# Recognition of the ArsR repressor by a helical minibinder

The target is the DNA-binding transcriptional repressor ArsR from the PVC group of bacteria, or possibly one domain of it.

Target sequence: MRSEWAIYHPTVWRTCRALMNERRLRCLAAVLDKPGIAVKEVAAETGLPQNQASINLRMLQARGLITARRHGKWLRYDPEPDPLVEHANAMLKAVRRECAAGECALSRICRTLRAFTHARRLTILHVLARHPDSTAETIVAMTRISQPAVCRHLTTLRRSGVVGLTREGAWRFTVPRKQSALARALLALIDTR

Starting binder, 63 residues: DELKDFAESLVDEVLYVLGIKPKSEKELEKLYENAYEVLKANGIDVDDEEEAFKIIKKLIKAS

Computed backbone of the complex, before any changes:
Amino acid sequence: MRSEWAIYHPTVWRTCRALMNERRLRCLAAVLDKPGIAVKEVAAETGLPQNQASINLRMLQARGLITARRHGKWLRYDPEPDPLVEHANAMLKAVRRECAAGECALSRICRTLRAFTHARRLTILHVLARHPDSTAETIVAMTRISQPAVCRHLTTLRRSGVVGLTREGAWRFTVPRKQSALARALLALIDTR
Amino acid sequence: DELKDFAESLVDEVLYVLGIKPKSEKELEKLYENAYEVLKANGIDVDDEEEAFKIIKKLIKAS
């Protein structure tokens, strides 16, 4: 029987996984900056070979984050999320806001996204939203994920900056209220506070 | 570490695409370990998502 805390959000973690690539994020940033940009222009702006720019843009399209339009012989991309892809609009808005925040945003975006690229980490985040300051043992009991796996995922969550660590008798894990705009948006999508 | 996280995410994706539900968390952990070992044995990089996906899909269909 599945734990009552088990969460599976295929759209959220699949899209976060697609976005957790700096080259692909550079392609997305170019589309956000210049709606209707052609593949050739994305390649020029990102410094990627055209075939790599094309592959990255198609991957973003496959996750519903951008829309391809053919204009004559040229393929052009707009930052229009596919309404049939759950959460695509919210995720695109959050990435857009972070991209506008300045330099080094892309590496920060990737670091944050790592928290959300695994179903078991989403489950752990869901537990922590409802049971802040839980120990690893409590998380194991609630999720029924093995203790070595929980500990590995908690380490990844801490390194992402999304989960904090406190010490009160034992090491305790929490989702701090202070979060980046991206982390706050992603946490809201998986209904964790 | 990174390869293990990548392998586990691919297992989850393949199971979802194929509509397969593991019987238990213990069975899922075995799939995760098998996937990690197969990718490691084949020298698959975390950047080669398409090749890794094909390998994991074949592994899961064979089990």
């Amino acid at each position: 029987m599945r734990s009552e805390w088990a969460i599976y959000h295929p759209t959220v973690w699949r899209t976060c996984r697609a976005l957790m690539n700096e080259r692909r994020l550079r392609c997305l940033a170019a589309v956000l900056d210049k709606p209707g940009i052609a593949v050739k222009e994305v390649a020029a702006e990102t410094g990627l070979p055209q075939n790599q720019a094309s592959i990255n843009l198609r991957m973003l399209q496959a996750r519903g984050l951008i829309t391809a339009r053919r204009h004559g012989k040229w393929l052009r991309y707009d930052p229009e999320p596919d309404p049939l892809v759950e959460h695509a609009n919210a995720m695109l808005k959050a990435v857009r806001r972070e991209c506008a925040a300045g330099e080094c945003a892309l590496s920060r975006i990737c670091r944050t996204l790592r928290a959300f690229t695994h179903a078991r980490r989403l489950t752990i985040l869901h537990v922590l939203a409802r049971h802040p300051d839980s120990t690893a043992e409590t998380i194991v009991a609630m999720t029924r994920i093995s203790q070595p796996a929980v500990c590995r995922h908690l380490t990844t969550l801490r390194r992402s900056g999304v989960v904090g660590l406190t010490r009160e008798g034992a090491w305790r894990f929490t989702v701090p209220r202070k979060q980046s705009a991206l982390a706050r948006a992603l946490l809201a999508l998986i209904d964790t506070r | 570490d990174e390869l293990k996280d990548f392998a586990e995410s691919l297992v989850d994706e393949v199971l979802y695409v194929l509509g397969i539900k593991p019987k238990s968390e213990k069975e899922l952990e075995k799939l995760y370990e098998n996937a990690y070992e197969v990718l490691k044995a084949n020298g698959i990089d975390v950047d080669d998502e398409e090749e890794a996906f094909k390998i994991i899909k074949k592994l899961i269909k064979a089990s």

The target's site is built from helices and adjoining loops. It includes aromatic residues (W5, Y8, W13), histidines (H9, H118, H153) and many arginines, among them R14, R17, R120 and R152. The binder meets it mainly through helix 1, with support from helices 2 and 3.

All structures and binding outcomes here come from computed models of the complex, not from measurement. Each design is made from, and compared with, the best so far, called the incumbent.

## 1. E8K

Binder E8, in helix 1, rests against target H118, hydrogen-bonds to it and forms a salt bridge with target R152. The prediction flags E8K for a possible large loss of affinity. The binder can no longer be placed reliably, plausibly because a positive lysine now faces a positive arginine.

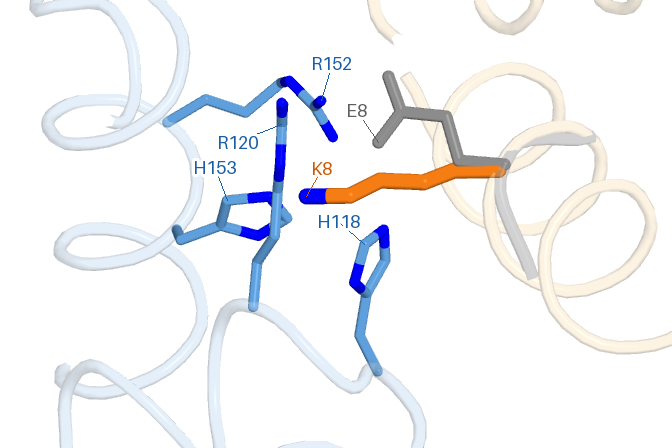
E8K laid onto the earlier pose, with the old side chain gray, the new one orange, and target H118, R120, R152 and H153 blue. In every panel, a dashed line is a polar contact in that particular model; the text counts only contacts that most of the models share.

## 2. E29R

In helix 2, binder E29 forms a salt bridge with target R120. As for E29R, the binder is predicted to end up binding far worse. No dependable arrangement of the complex emerges. The reversal of charge probably turns attraction into repulsion.

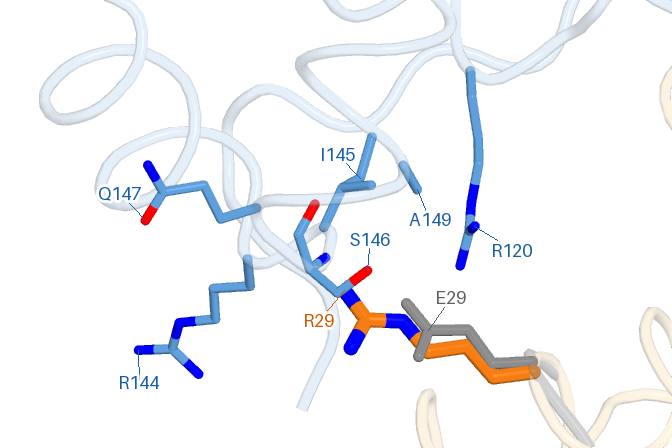
E29R laid onto the earlier pose, beside target R120, R144, I145 and S146.

## 3. E13S

Binder E13, in helix 1, lies against target W13 and R14 and pairs with the charges of target R14 and R63. Swap in E13S and the expected result is a weaker binder. Its position on the target becomes uncertain. Serine is short and neutral, so it likely gives up both reach and charge pairing.

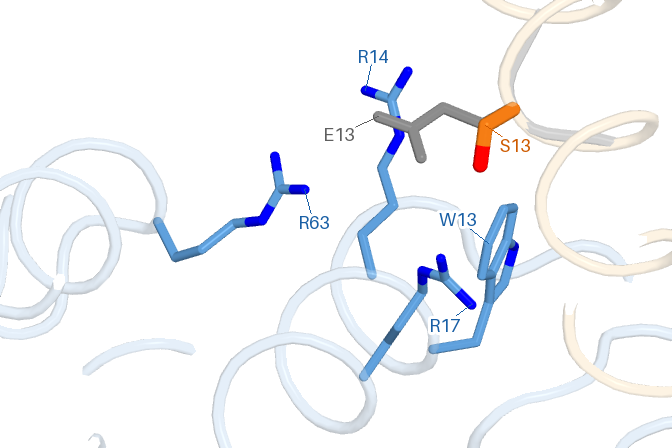
E13S laid onto the earlier pose, with target W13, R14, R17 and R63.

## 4. E29F

An aromatic ring replaces binder E29, the partner of target R120. The computed verdict on E29F is a large loss. The model settles on no trustworthy binding mode. Since a neutral residue fares poorly just as arginine does, losing the carboxylate may matter in itself, though both replacements also add bulk.

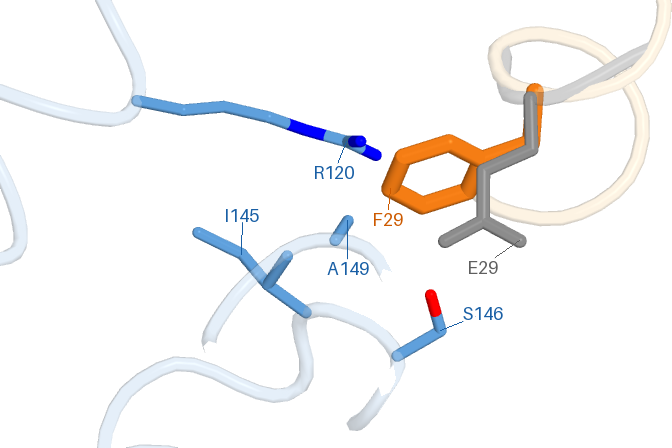
E29F laid onto the earlier pose, near target R120, I145, S146 and A149.

## 5. E13D and E29S

This design shortens binder E13, which touches target W13, R14 and R63, and puts serine in place of binder E29, opposite target R120. The pair is flagged for a possible loss of predicted affinity. The modelled placement is too uncertain to reveal new contacts. Either substitution could disrupt charge pairing, and their effects cannot be separated.

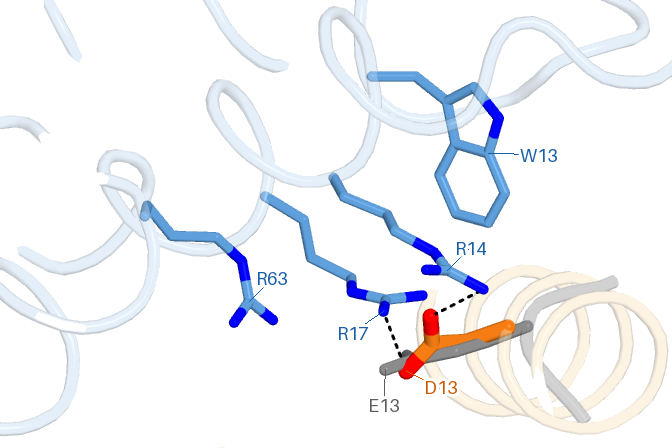
E13D with target W13, R14, R17 and R63.

## 6. E2D

Binder E2, at the start of helix 1, only grazes target R114. With E2D, the binder is modelled as binding about as well as before. The aspartate forms a salt bridge with R114, but an ion pair at a helix end may be too exposed to add much. The starting design remains the incumbent.

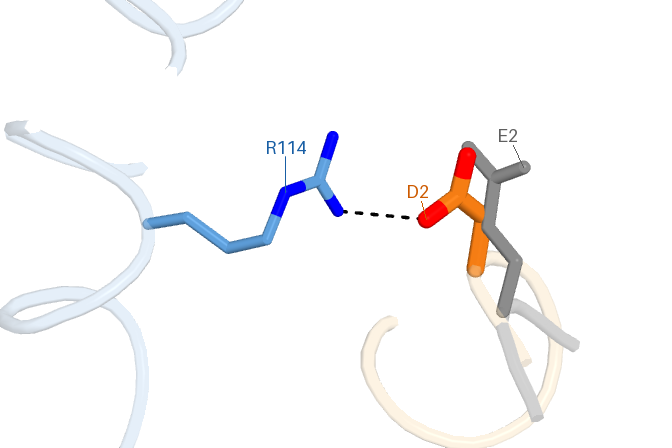
E2D beside target R114.

## 7. E8N

Asparagine offers a shorter, neutral side chain where binder E8 meets target H118 and R152. Swap in E8N and the prediction is a far weaker binder. No well-defined complex results. An amide can hydrogen-bond but cannot form a salt bridge, so lost charge, lost reach or both may be responsible.

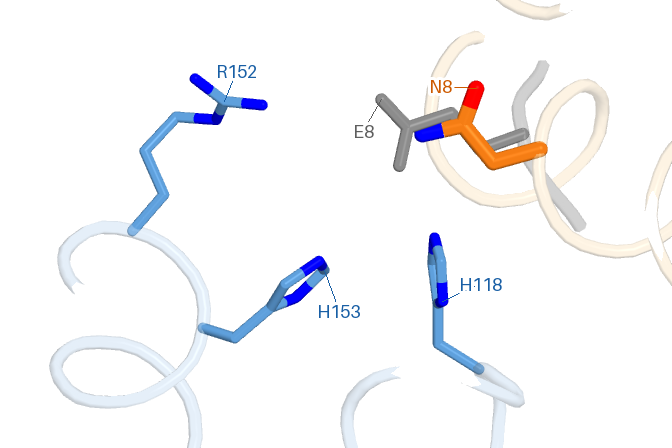
E8N with target H118, R152 and H153.

## 8. V17E

Binder V17, late in helix 1, has no persistent contact with the target. The computed verdict on V17E is a gain, and this design becomes the incumbent.

The glutamate finds no lasting partner either, although binder S9 gains a hydrogen bond to target R17. Extra negative charge may suit the arginine-rich surface at a distance, but direct contacts at this position do not explain the result.

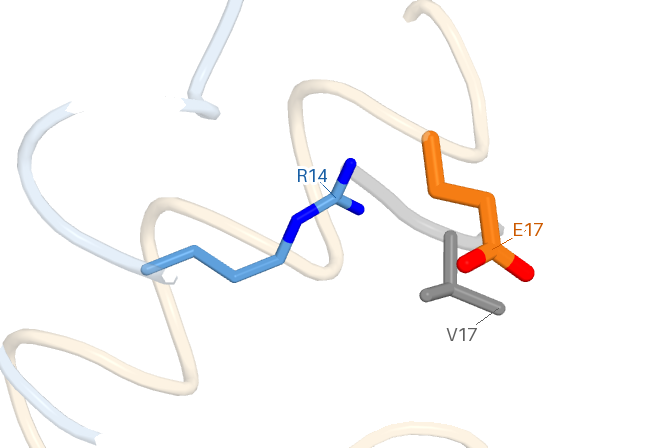
V17E with target R14.

## 9. D12E

Binder D12, in helix 1, sits against target W13. The prediction flags D12E for a possible affinity gain, and it joins V17E in the incumbent.

Binder E12 keeps the W13 contact, reaches target A119 and forms a salt bridge with target R2. The extra methylene probably carries the same charge to partners beyond aspartate's reach. Elsewhere, binder K4 is no longer close to the like charge of target R152, and binder E29 exchanges its salt bridge with target R120 for a hydrogen bond to target S146.

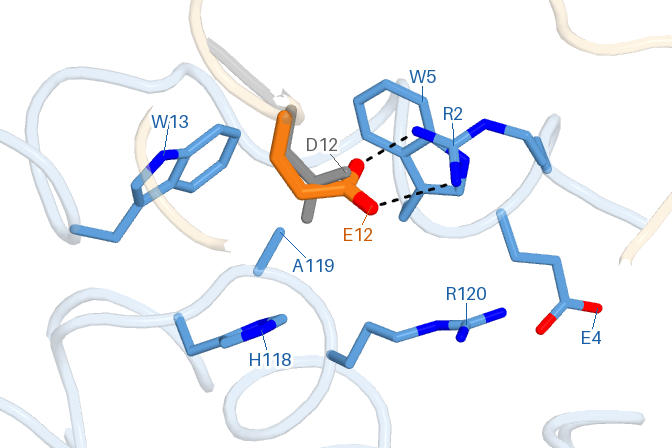
D12E among target R2, W13, A119 and R120.

## 10. L10R

In the incumbent, L10 of binder helix 1 leans on target R17. As for L10R, the binder is expected to bind far worse. The new arginine puts its positive charge near that of target R17, a likely source of repulsion. Binder F6 also loses its contact with R17, and salt bridges recovered by binder E29 and E49 evidently do not compensate.

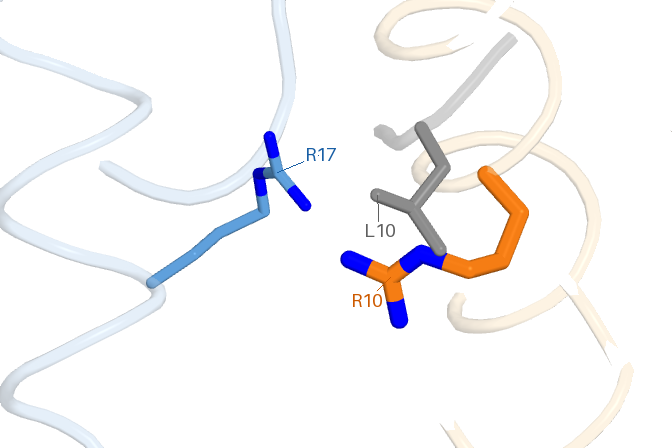
L10R beside target R17.

## 11. E8Q

Glutamine nearly matches the shape of binder E8, the partner of target H118 and R152. Swap in E8Q and the modelled binder ends up far weaker. It has no reliable placement on the target. Because length is preserved, the simplest inference from lysine, asparagine and glutamine together is that this position needs negative charge.

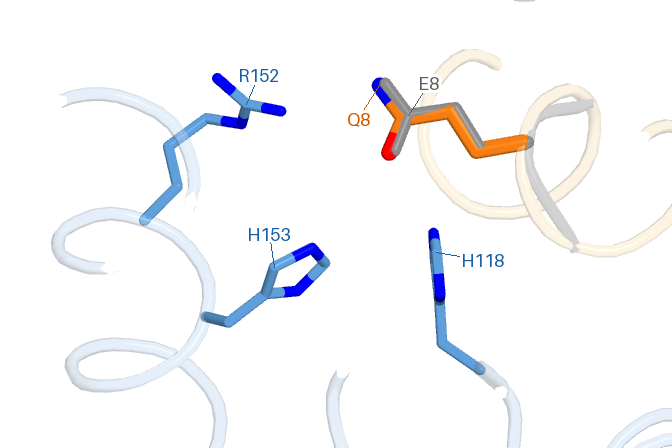
E8Q laid onto the earlier pose, with target H118, R152 and H153.

## 12. Y16F

Binder Y16, in helix 1, lies against target H9 and P10, and Y16F removes its hydroxyl. The predicted verdict is a large loss.

The phenylalanine keeps target P10 but leaves H9 for target Y8, where it packs and makes a backbone hydrogen bond. Binder D5, E25 and E29 also gain contacts. Losing H9 or the ring's polar group may matter, but the contacts do not account for so large a drop.

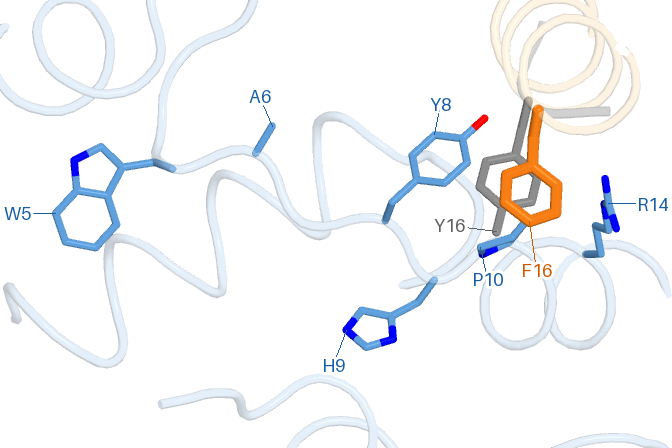
Y16F among target W5, Y8, H9 and P10.

## 13. Y16W and E25M

Tryptophan replaces binder Y16 against target H9 and P10, while methionine replaces binder E25, a helix 2 residue paired with target R120. Together they are flagged for a possible gain in predicted affinity, and both pass into the incumbent.

Binder W16 retains the tyrosine's partners. Binder M25 gives up the salt bridge and nestles among target E4, W5, R144 and I145. Binder E12 now pairs with target R120, and P22, in a binder loop, meets target W5, although binder K4 again approaches target R152. Broader nonpolar packing, with R120 still partnered, is a plausible explanation, but neither substitution can be credited alone.

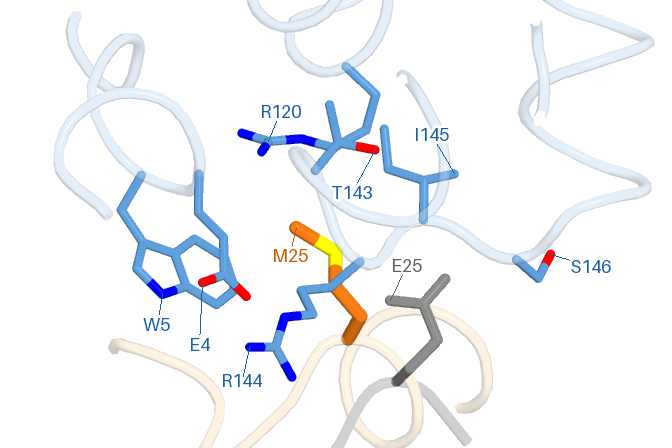
E25M among target E4, W5, R120, R144 and I145.

## 14. E8Y and E13D

Both substitutions fall in helix 1, where binder E8 engages target H118 and R152, and binder E13 now pairs with target R14 and R17. With E8Y and E13D, the binder is predicted to bind far worse.

It adopts a different pose, in which binder Y8 only brushes target R17 and binder D13 pairs with target R114 and R121. Removing the charge at position 8 could be enough to explain this, given the earlier designs, but the shorter acid may contribute.

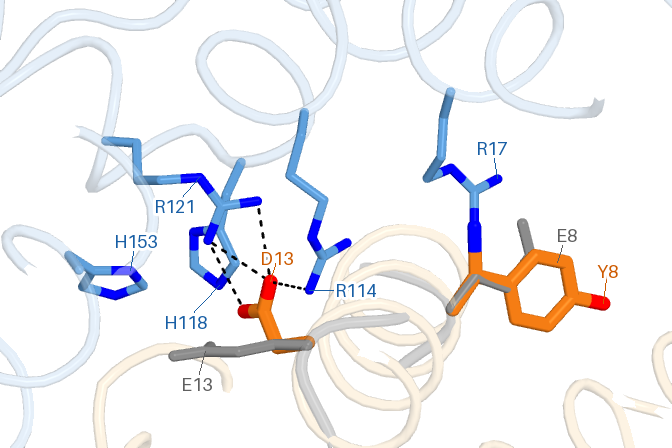
E8Y and E13D, with the old binder laid onto the new pose, near target R17, R114, H118 and R121.

## 15. L10S

A small polar residue replaces binder L10 where it lies against target R17. Swap in L10S and the computed outcome is a weaker binder.

Serine hydrogen-bonds to target R17, but binder F6 and E49 lose their contacts with that arginine, and binder D47 loses its hydrogen bond to target N21. Binder K4, S9 and E13 gain contacts without making up the difference. Leucine may hold the arginine in a position that suits its other partners.

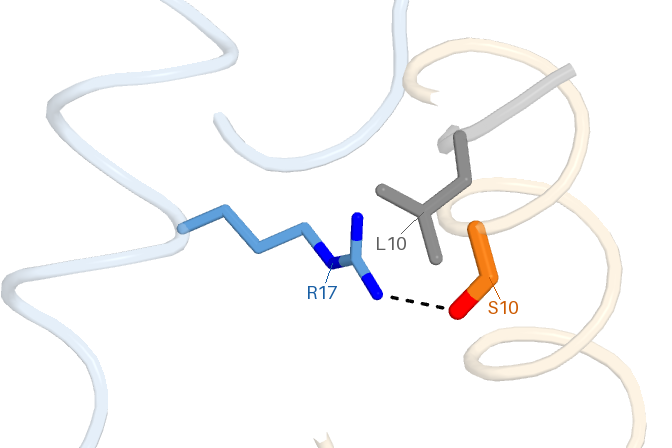
L10S beside target R17.

## 16. L10F

Phenylalanine offers a larger, flatter nonpolar surface where binder L10 touches target R17. The computed verdict on L10F is a loss.

The ring still lies against R17, but binder F6 no longer does. Binder W16 and D47 lose target H9 and N21 respectively, while binder E13 and E49 gain salt bridges. Every replacement tried for L10 costs the F6 contact, suggesting that leucine's shape matters as well as its nonpolar character.

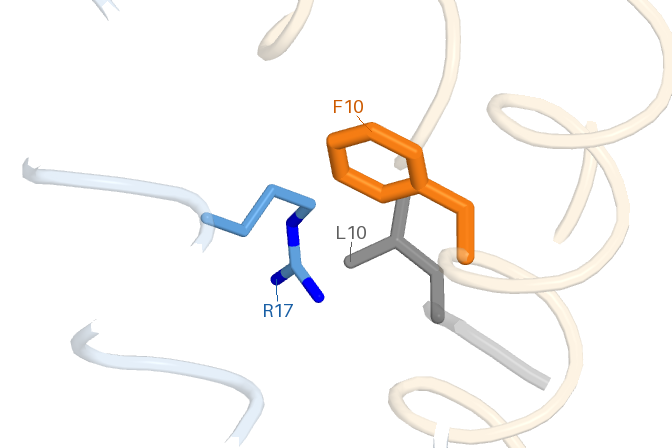
L10F beside target R17.

## The final design

The best design overall is design 13, which carries D12E, Y16W, V17E and E25M. It is predicted to bind far better than the starting design, and its interface is modelled with confidence.

Final sequence: DELKDFAESLVEEVLWELGIKPKSMKELEKLYENAYEVLKANGIDVDDEEEAFKIIKKLIKAS

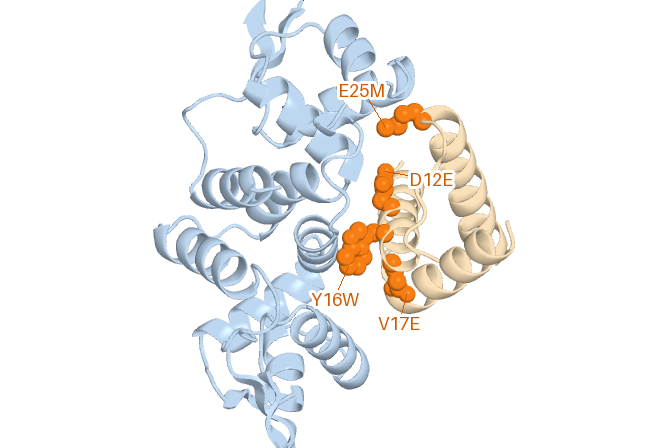
The whole final complex, with the target pale blue, the binder pale orange and the side chains that differ from the start as orange spheres.

## What this target wants from a binder

The predictions favor glutamates facing the target's arginines. The clearest case is binder E8, against target H118 and R152, where even glutamine falls far short. Binder E12 reaches target W13, A119 and R120, and is preferred to aspartate. Binder E13 pairs with target R14 and R17. Binder E29 ends up hydrogen-bonded to target S146, though its replacements were tested only while it paired with R120. Glutamate is also favored at binder position 17, without a steady partner.

Around these charges, the models favor well-fitted packing: leucine at binder position 10 against target R17 and, as a pair, tryptophan at 16 against target H9 and P10 with methionine at 25 beside target W5 and I145.

They disfavor positive charge at binder positions 8, 10 and 29, neutral replacements for the acids at 8, 13 and 29, serine or phenylalanine at 10, and phenylalanine at 16.